The target is endonuclease III from a Chloroflexota bacterium.

Target sequence: MPRKTELSQRVRATDKILVRVFGNPQLQGGDPVEALVGCILSQATTDAQSDAAYDALIAKYPTWGKLRDARVTDIARVIRASGLANDKARYIKHALQFIERERGKINLDFLNAMGTADARKWLMQMQGVGPKTASIVLLFAQKRPVFPVDTHVHRVTRRLGWISEKTSAEQAHELLEAQIPPKRYYALHVNLIRLGREICRAQNPRCAICPLKDLCAYFQRTQ

Starting nanobody, numbered sequentially along the chain: QVQLQESGGGLVQAGGSLRLSCAASGRTPHGSMVGWFRQAPGTEREFVAAIIRKGNIIYYADSVKGRFTISIDKAKNTVYLQMNSLKPEDTAVYYCAASEKDTGLGEYDYWGQGTQVTVSS

Modelled complex:
Amino acid sequence: MPRKTELSQRVRATDKILVRVFGNPQLQGGDPVEALVGCILSQATTDAQSDAAYDALIAKYPTWGKLRDARVTDIARVIRASGLANDKARYIKHALQFIERERGKINLDFLNAMGTADARKWLMQMQGVGPKTASIVLLFAQKRPVFPVDTHVHRVTRRLGWISEKTSAEQAHELLEAQIPPKRYYALHVNLIRLGREICRAQNPRCAICPLKDLCAYFQRTQ
Amino acid sequence: QVQLQESGGGLVQAGGSLRLSCAASGRTPHGSMVGWFRQAPGTEREFVAAIIRKGNIIYYADSVKGRFTISIDKAKNTVYLQMNSLKPEDTAVYYCAASEKDTGLGEYDYWGQGTQVTVSS
């Protein structure tokens, strides 16, 4: 019995339902440096706090060059709303300096000429850039077929029964990529995060209004 | 707190193109979204397209997919709607709308005054 076939059917059914509820988001792509900085700011904090920190950062330092040249202590003060401001400030400044040192300018478009594994490895040379951050940059800025697993995606896919309760976020990355059609990685990733933020919350999940009740192992277990 | 000004409407023949602009006064948050809506006389306002500033996440109504392109110039705080292959059915007042946070296809907090687009056959 191929479990992948049955899981793939549930993945497709879930994707259709989430498209009806949240829409079918399309990826325009973007500046990989913006994606990198935004992802560092989002670590261990809320969307509201990381968005506020990003706004403050760009308002004070409107170019990457100005941000690279700023003192770590000044950057940390600007991004205080994000939490972990000292570490994040060091990671951001180091990342911008590293990119310029390696490439001559603060630009990551050269990654387009690399295979996905090599591009991920290159990005991970930077302090504060792990596999998840690298995958987010590759997916959102460069449209590469990778499926990032953040805390929302990890929780929701475990509750839906797509991965086991013991599967780590790192292990889930590979398992979920095998079950999801690559053309659906982006839209499903975005919609799973929306579900996790608004409905399938870590605390007090709103299962009564969840559109996936009939497909959800967690809901069926808690009846 | 955010003011929106649409421009770029006008009269165009079927098959033609127009580009609408939505300039926002003041700064819009990183997580904000901007949408385009339209309303023909005697109809309800309908969704056309939206862009979420963070991540450049884009949505289109099925009726305009492939013909319209939404984009953002973050430095100018301006969102554009490039409308190609226009049809008489696209005739409407086009409204720009914004929310300070990502609401998906939900409600928008701020609305512009609208710009007329007329597509002649």
């Amino acid at each position: 019995m191929p479990r992948k076939t049955e899981l793939s059917q549930r993945v497709r059914a879930t994707d259709k339902i989430l498209v009806r509820v949240f829409g079918n988001p399309q990826l325009q792509g973007g500046d990989p440096v913006e994606a990198l900085v935004g992802c560092i700011l989002s670590q261990a904090t809320t969307d509201a706090q990381s968005d506020a920190a990003y706004d403050a950062l760009i308002a004070k330092y409107p170019t990457w060059g100005k941000l690279r040249d700023a003192r770590v202590t000044d950057i940390a003060r600007v991004i205080r709303a994000s939490g972990l401001a000292n570490d994040k400030a060091r990671y951001i400044k180091h990342a911008l300096q590293f990119i310029e040192r390696e490439r001559g300018k603060i630009n990551l478009d050269f990654l387009n000429a690399m295979g996905t594994a090599d591009a991920r490895k290159w990005l991970m040379q930077m302090q504060g850039v792990g596999p998840k951050t690298a995958s987010i940059v590759l997916l959102f800025a460069q449209k590469r077929p990778v499926f990032p697993v953040d805390t929302h995606v990890h929780r929701v896919t475990r509750r839906l029964g797509w991965i086991s309760e013991k599967t780590s976020a790192e292990q889930a990355h590979e398992l979920l990529e095998a079950q999801i059609p690559p053309k659906r990685y982006y839209a499903l990733h975005v919609n799973l995060i929306r579900l996790g933020r608004e409905i399938c919350r870590a605390q007090n999940p709103r299962c009564a209004i969840c559109p996936l009740k009939d497909l959800c192992a967690y809901f069926q277990r808690t009846q | 707190q955010v003011q929106l000004q649409e421009s770029g409407g006008g009269l165009v023949q079927a098959g033609g193109s127009l580009r609408l602009s939505c300039a926002a006064s003041g700064r819009t948050p990183h997580g904000s979204m901007v949408g385009w809506f339209r309303q023909a006389p005697g109809t309800e306002r309908e969704f056309v397209a939206a862009i979420i500033r963070k991540g450049n996440i884009i949505y289109y109504a099925d009726s305009v997919k492939g013909r319209f392109t939404i984009s953002i110039d973050k430095a100018k705080n301006t969102v554009y709607l490039q409308m190609n292959s226009l049809k008489p059915e696209d005739t409407a007042v086009y409204y720009c709308a914004a929310s300070e946070k990502d609401t998906g296809l939900g409600e928008y907090d701020y609305w512009g005054q609208g710009t007329q687009v007329t597509v002649s056959s």

All structures and binding effects described here were computed, and none was measured in an experiment.

The first candidate carried the replacement G55W in the binder's CDR2, where glycine had only grazed the target's Tyr186. It was predicted to be helpful and became the running best. Trp55 lay against the target's Ala35, Ile136 and Phe140, and the binder's Ile58 gained contact with target Gln26. The large indole probably covered a hydrophobic patch that glycine could not reach.

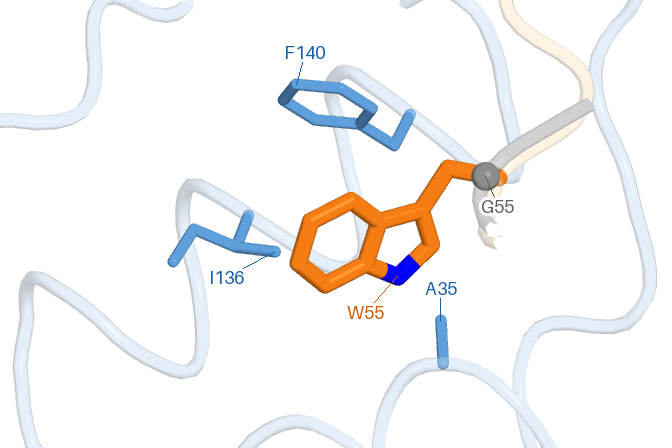
G55W beside Ala35, Ile136 and Phe140, with the old side chain in gray, the new one in orange and target residues in blue. In every panel, a dashed line is a polar contact in that particular model; the description keeps to bonds found in a majority of the models.

Next came G31D in CDR1, at a glycine that lightly touched the target's Asp51. The prediction was that it would be harmful, so Gly31 stayed. The new aspartate sat against Asp51, and repulsion between the carboxylates was the likely cost.

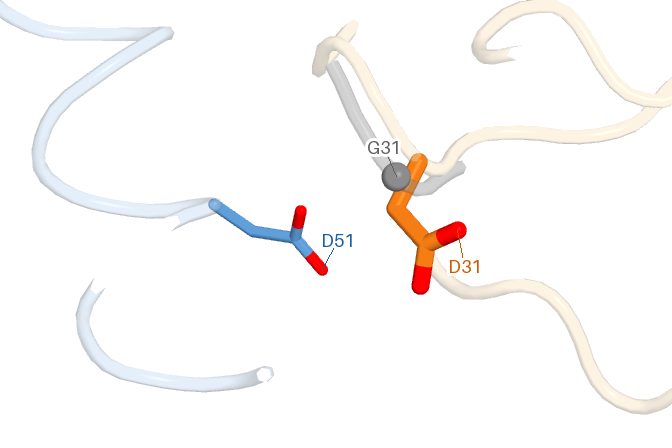
G31D and the target's Asp51.

The third candidate combined H30G, G31K and W55I. In CDR1, His30 had rested on target Tyr54 and made a backbone hydrogen bond to Asp55, while Gly31 skirted Asp51. Trp55 had covered Ala35, Ile136 and Phe140. Together the replacements were predicted to be very harmful. The complex could not be modelled reliably, perhaps because both rings were gone, though no single replacement could be blamed.

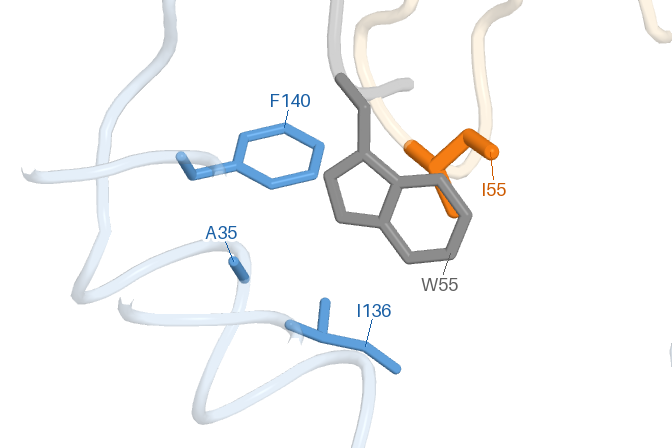
W55I near the target's Ala35, Ile136 and Phe140.

L105S changed a CDR3 leucine that had only brushed the target's Phe22. This was predicted to be strongly harmful. Ser105 kept no consistent contact with the target, but losing so marginal a contact did not explain the size of the effect. The leucine may have supported the shape of its own loop.

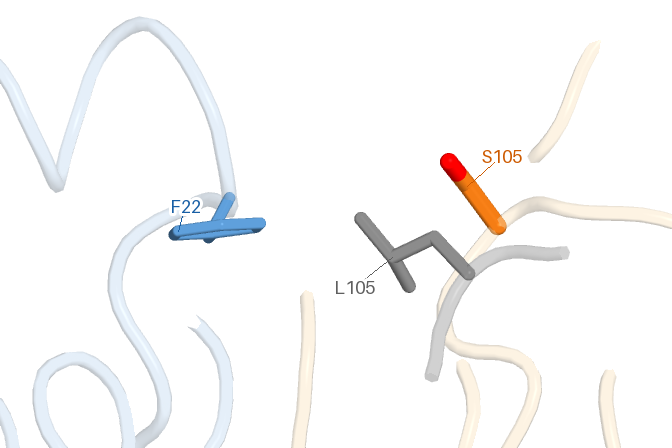
L105S and the target's Phe22.

Y59L replaced a CDR2 tyrosine that lay along the target's Gly23, Asn24 and Pro25 and hydrogen-bonded to Arg194. Leucine was predicted to be very harmful here, and no dependable binding arrangement emerged. Hydrophobicity alone was apparently insufficient: the site seemed to need the flat ring against the loop, the hydroxyl near the arginine, or both.

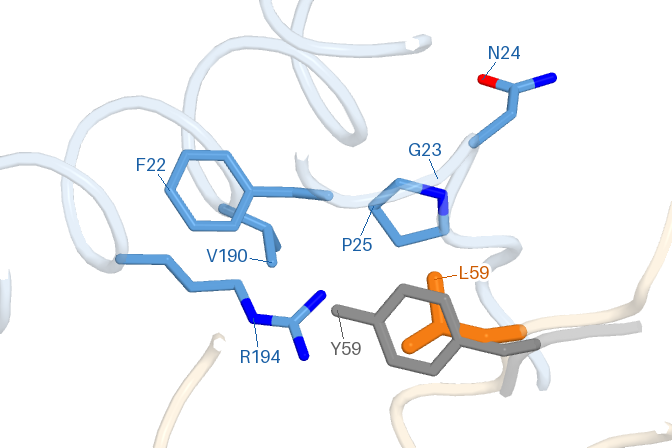
Y59L with target residues Phe22 to Pro25, Val190 and Arg194.

In K54P, the residue replaced was a CDR2 lysine that formed a salt bridge with the target's Asp51. A strongly harmful effect was predicted. The binder's placement became uncertain, plausibly because the charge pair was lost, although proline could also have distorted the loop.

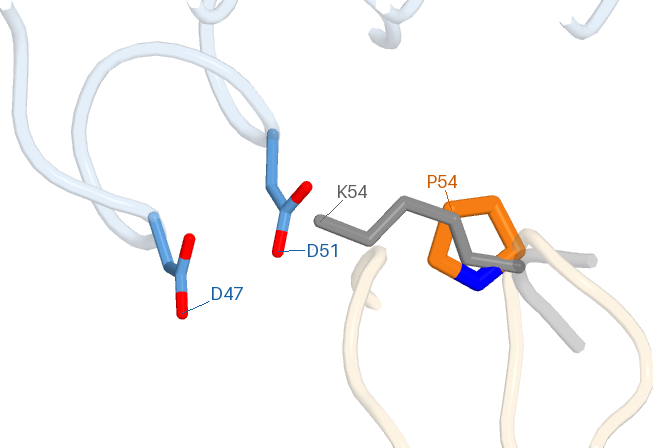
K54P, laid onto the earlier design's pose, near the target's Asp47 and Asp51.

The seventh candidate altered CDR2 with K54Y, N56D and Y59P. Lys54 had paired with target Asp51, Asn56 had touched Gln28 and hydrogen-bonded to the backbone of Gly29, and Tyr59 had engaged Gly23 to Pro25 and Arg194. The set was predicted to be very harmful. It yielded no trustworthy complex, in keeping with the earlier changes at positions 54 and 59, and left the effect of Asp56 unknown.

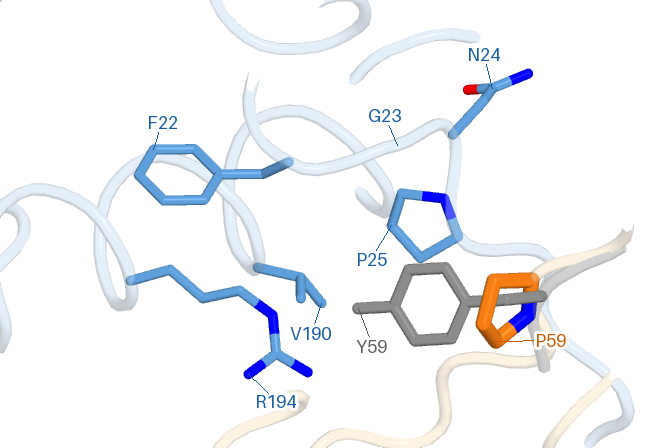
Y59P, laid onto the earlier design's pose, with target residues Phe22 to Pro25, Val190 and Arg194.

I52K, W55E and D102S were tried together. Ile52 in CDR2 had been at the edge of the target's Arg194, Asp102 in CDR3 had formed a salt bridge with that arginine, and Trp55 had occupied the patch around Phe140. This candidate was also predicted to be severely harmful, with no reliable fit to the target. Possible causes included a charge on the hydrophobic patch, a lysine near Arg194 and the missing salt bridge.

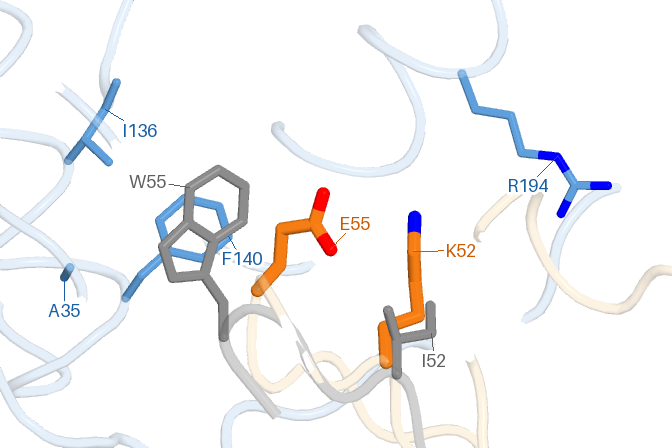
W55E and I52K with the target's Ala35, Ile136, Phe140 and Arg194.

Another candidate paired Y59D with G104W. Tyr59 had spanned the target's Gly23 to Pro25 and Arg194, which Gly104 in CDR3 only just reached. The pair was predicted to be very harmful, and the model could not settle on a complex. Losing the tyrosine may have sufficed, even with an acid offered to the arginine, so Trp104 could not be judged separately.

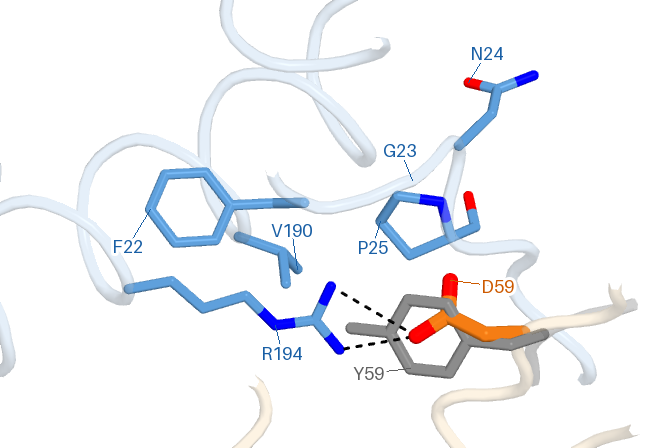
Y59D with target residues Phe22 to Pro25, Val190 and Arg194.

T28K and I58S followed. Thr28 in CDR1 had no lasting target contact, whereas Ile58 in CDR2 shared a backbone hydrogen bond with target Gln26 and leaned on Gln26 and Gln28. The prediction was again of a strongly harmful change. No credible complex was obtained, and the contacts offered no clear reason, since serine could in principle have kept the backbone bond.

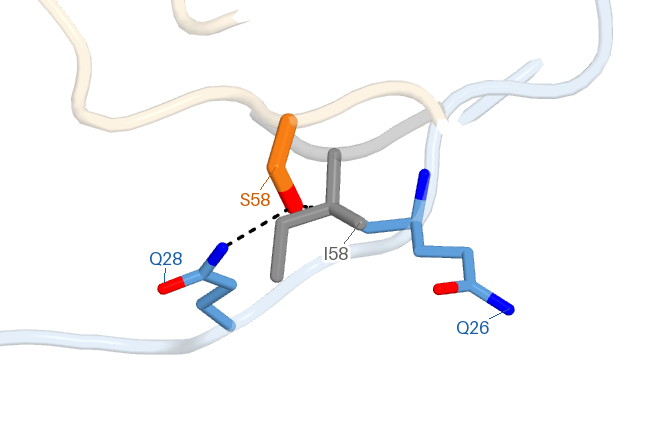
I58S beside the target's Gln26 and Gln28.

D102E lengthened the CDR3 acid that paired with the target's Arg194. It was predicted to be harmful. Glu102 made only glancing contact with Arg194 and Arg197, and the binder's Ile58 lost its side-chain contact with Gln26. The charge was unchanged, so the salt bridge probably depended on the shorter reach of aspartate.

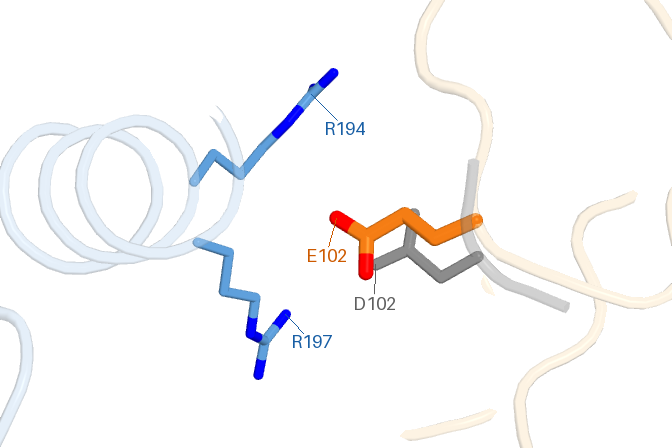
D102E near the target's Arg194 and Arg197.

The twelfth candidate held P29K and I57L. Pro29 in CDR1 had lightly touched target Asp55, and Ile57 in CDR2 had nestled against Phe140 and Val190. These replacements were predicted to be very harmful. With no reliable complex, the cause remained open: CDR1 may have needed the rigid proline, or leucine's different branching may have fitted poorly.

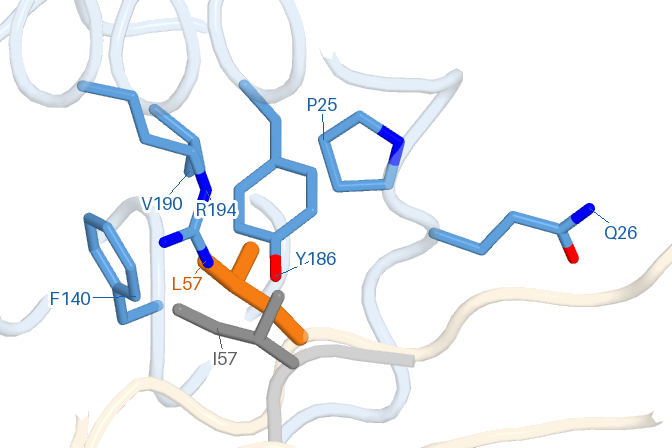
I57L, laid onto the earlier design's pose, among target residues including Pro25, Phe140, Tyr186 and Val190.

H30W, I57V and I58A came next. His30 had contacted target Tyr54 and Asp55, Ile57 had met Phe140 and Val190, and Ile58 had lain along Gln26 and Gln28. The combination was predicted to be helpful and took over as the running best. Trp30 kept the Tyr54 contact and the backbone bond to Asp55, while adding contact with Gly38 and Asp51 and a hydrogen bond to Glu34. Val57 sat against Pro25 and Tyr186, and Ala58 retained the backbone bond to Gln26. The binder's Asn56 and Tyr60 gained hydrogen bonds to Gln28, although Trp55 lost Ile136. Both the indole's wider coverage and a better seating of CDR2 could have contributed.

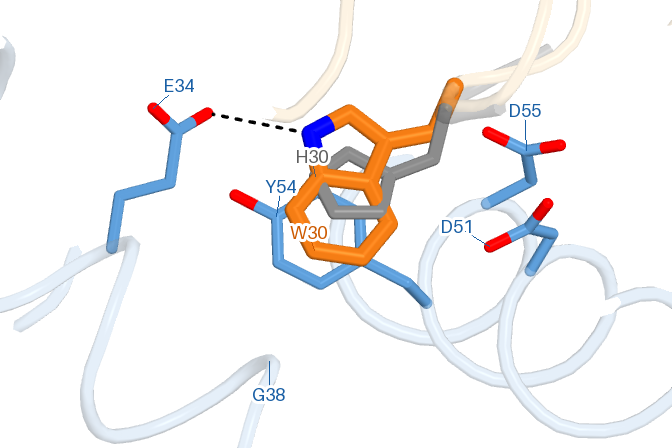
H30W with the target's Glu34, Gly38, Asp51, Tyr54 and Asp55.

W30R, A58T and D102I were then applied. Trp30 had stretched from target Glu34 to Asp55, Ala58 had bonded to the Gln26 backbone and touched Gln28, and Asp102 had paired with Arg194. The result was predicted to be strongly harmful. Arg30 formed a salt bridge with Asp51 but gave up Glu34 and Gly38, Thr58 added a hydrogen bond to the Gln26 backbone, and Ile102 merely rested against Arg194. Elsewhere in the binder, Trp55 shifted from Ala35 toward Val190 and Ile193, Tyr60 lost its bond to Gln28, and Lys54 approached the like-charged target Arg197. The new polar contacts apparently could not offset these losses and shifts.

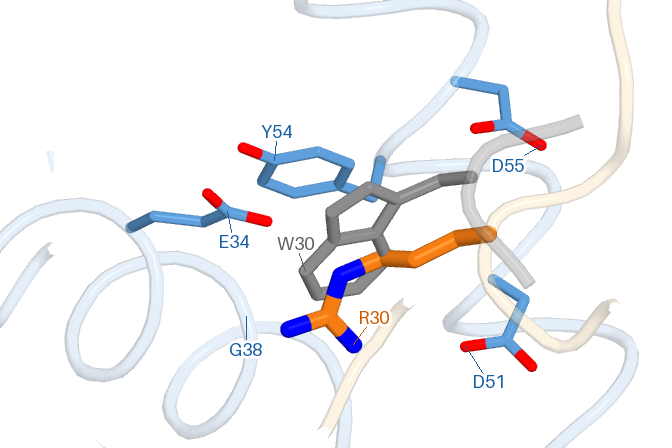
W30R with the target's Glu34, Gly38, Asp51, Tyr54 and Asp55.

The following candidate introduced N56L and V57T. Asn56 had hydrogen-bonded to the target backbone at Gln28 and Gly29, and Val57 had touched Pro25 and Tyr186. Predicted to be helpful, the pair was carried into the running best. Thr57 preserved valine's contacts and added a hydrogen bond to Tyr186, while Leu56 kept only the backbone bond to Gln28. Trp30 made further contact with Glu34, and the binder's Ala58 and Tyr60 let go of Gln28. A hydroxyl on a valine-sized side chain was a plausible benefit, but neither replacement was tested alone.

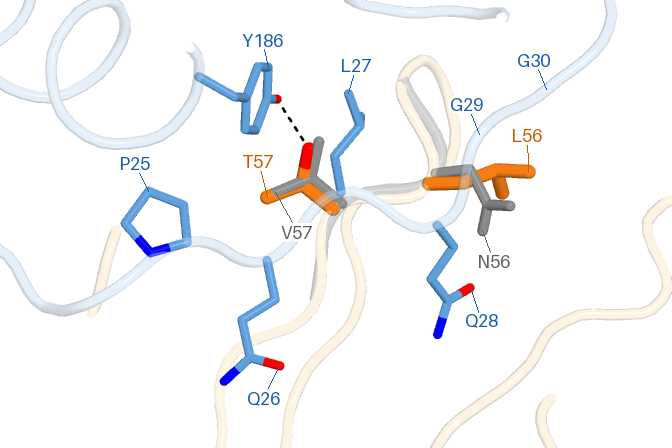
V57T and N56L with target residues Pro25 to Gly30 and Tyr186.

W30Y, G31R and T57H made up the next candidate. Trp30 had hydrogen-bonded to target Glu34 and covered Gly38, Asp51 and Tyr54, Gly31 had grazed Asp51, and Thr57 had met Pro25 and Tyr186. The model predicted a very harmful effect. Tyr30 lost Glu34 and Gly38. Arg31 formed salt bridges with Asp47 and Asp51 but came close to Arg197, and His57 kept the Tyr186 bond while also reaching Leu27 and Val190. Reduced coverage at position 30, charge repulsion or crowding may have outweighed the added contacts.

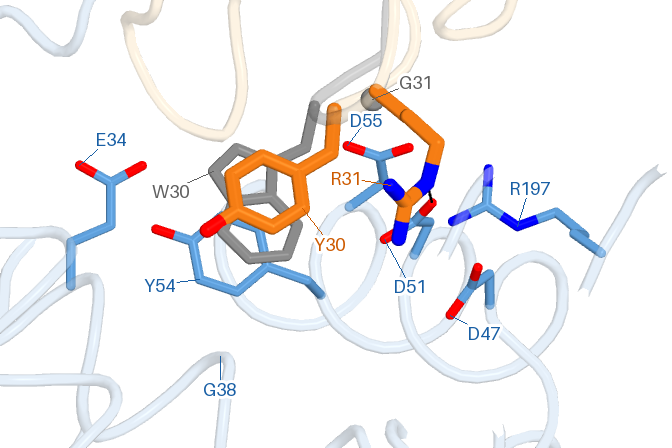
W30Y and G31R with the target's Glu34, Gly38, Asp47, Asp51, Tyr54, Asp55 and Arg197.

The best design overall carried H30W, G55W, N56L, V57T after the earlier I57V, and I58A. It was predicted to be far better than the starting nanobody, and its interface was modelled with confidence.

Final sequence: QVQLQESGGGLVQAGGSLRLSCAASGRTPWGSMVGWFRQAPGTEREFVAAIIRKWLTAYYADSVKGRFTISIDKAKNTVYLQMNSLKPEDTAVYYCAASEKDTGLGEYDYWGQGTQVTVSS

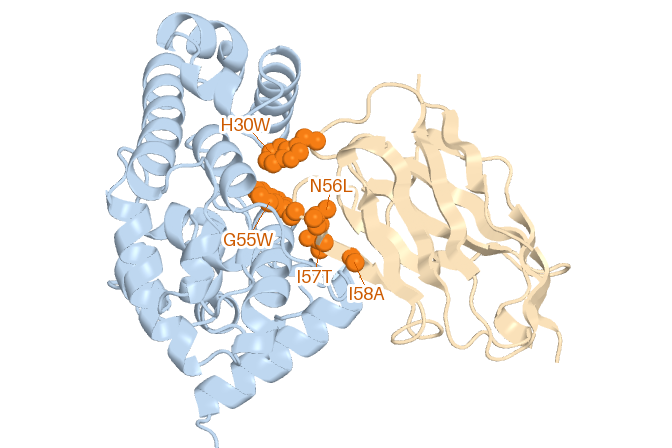
The whole final complex, with the target in pale blue, the binder in pale orange and side chains that differ from the start as orange spheres.

The predictions favored a binder that laid CDR2 along the target's Gly23 to Gln28 loop and set large aromatic side chains on the neighboring helices. Trp55 on target Ala35 and Phe140 was the only gain shown in isolation. Trp30, spanning Glu34, Gly38, Asp51 and Tyr54, arrived with other replacements, as did the small, hydrogen-bonding Thr57 against Pro25 and Tyr186. Binder positions 56 and 58 held Gln28 and Gln26 through backbone bonds and accommodated leucine and alanine. Tyr59 supplied a ring for the loop and a hydrogen bond to Arg194. The binder's Lys54, Lys74 and Asp102 paired with target Asp51, Glu34 and Arg194, respectively.

The predictions disfavored replacing Tyr59, Lys54 or either tryptophan, lengthening Asp102, and putting an acid at position 31, where basic residues also appeared only in poorer candidates. They favored keeping Leu105 despite its slight contact, and extra salt bridges to Asp51 did not rescue candidates that gave up other parts of the interface.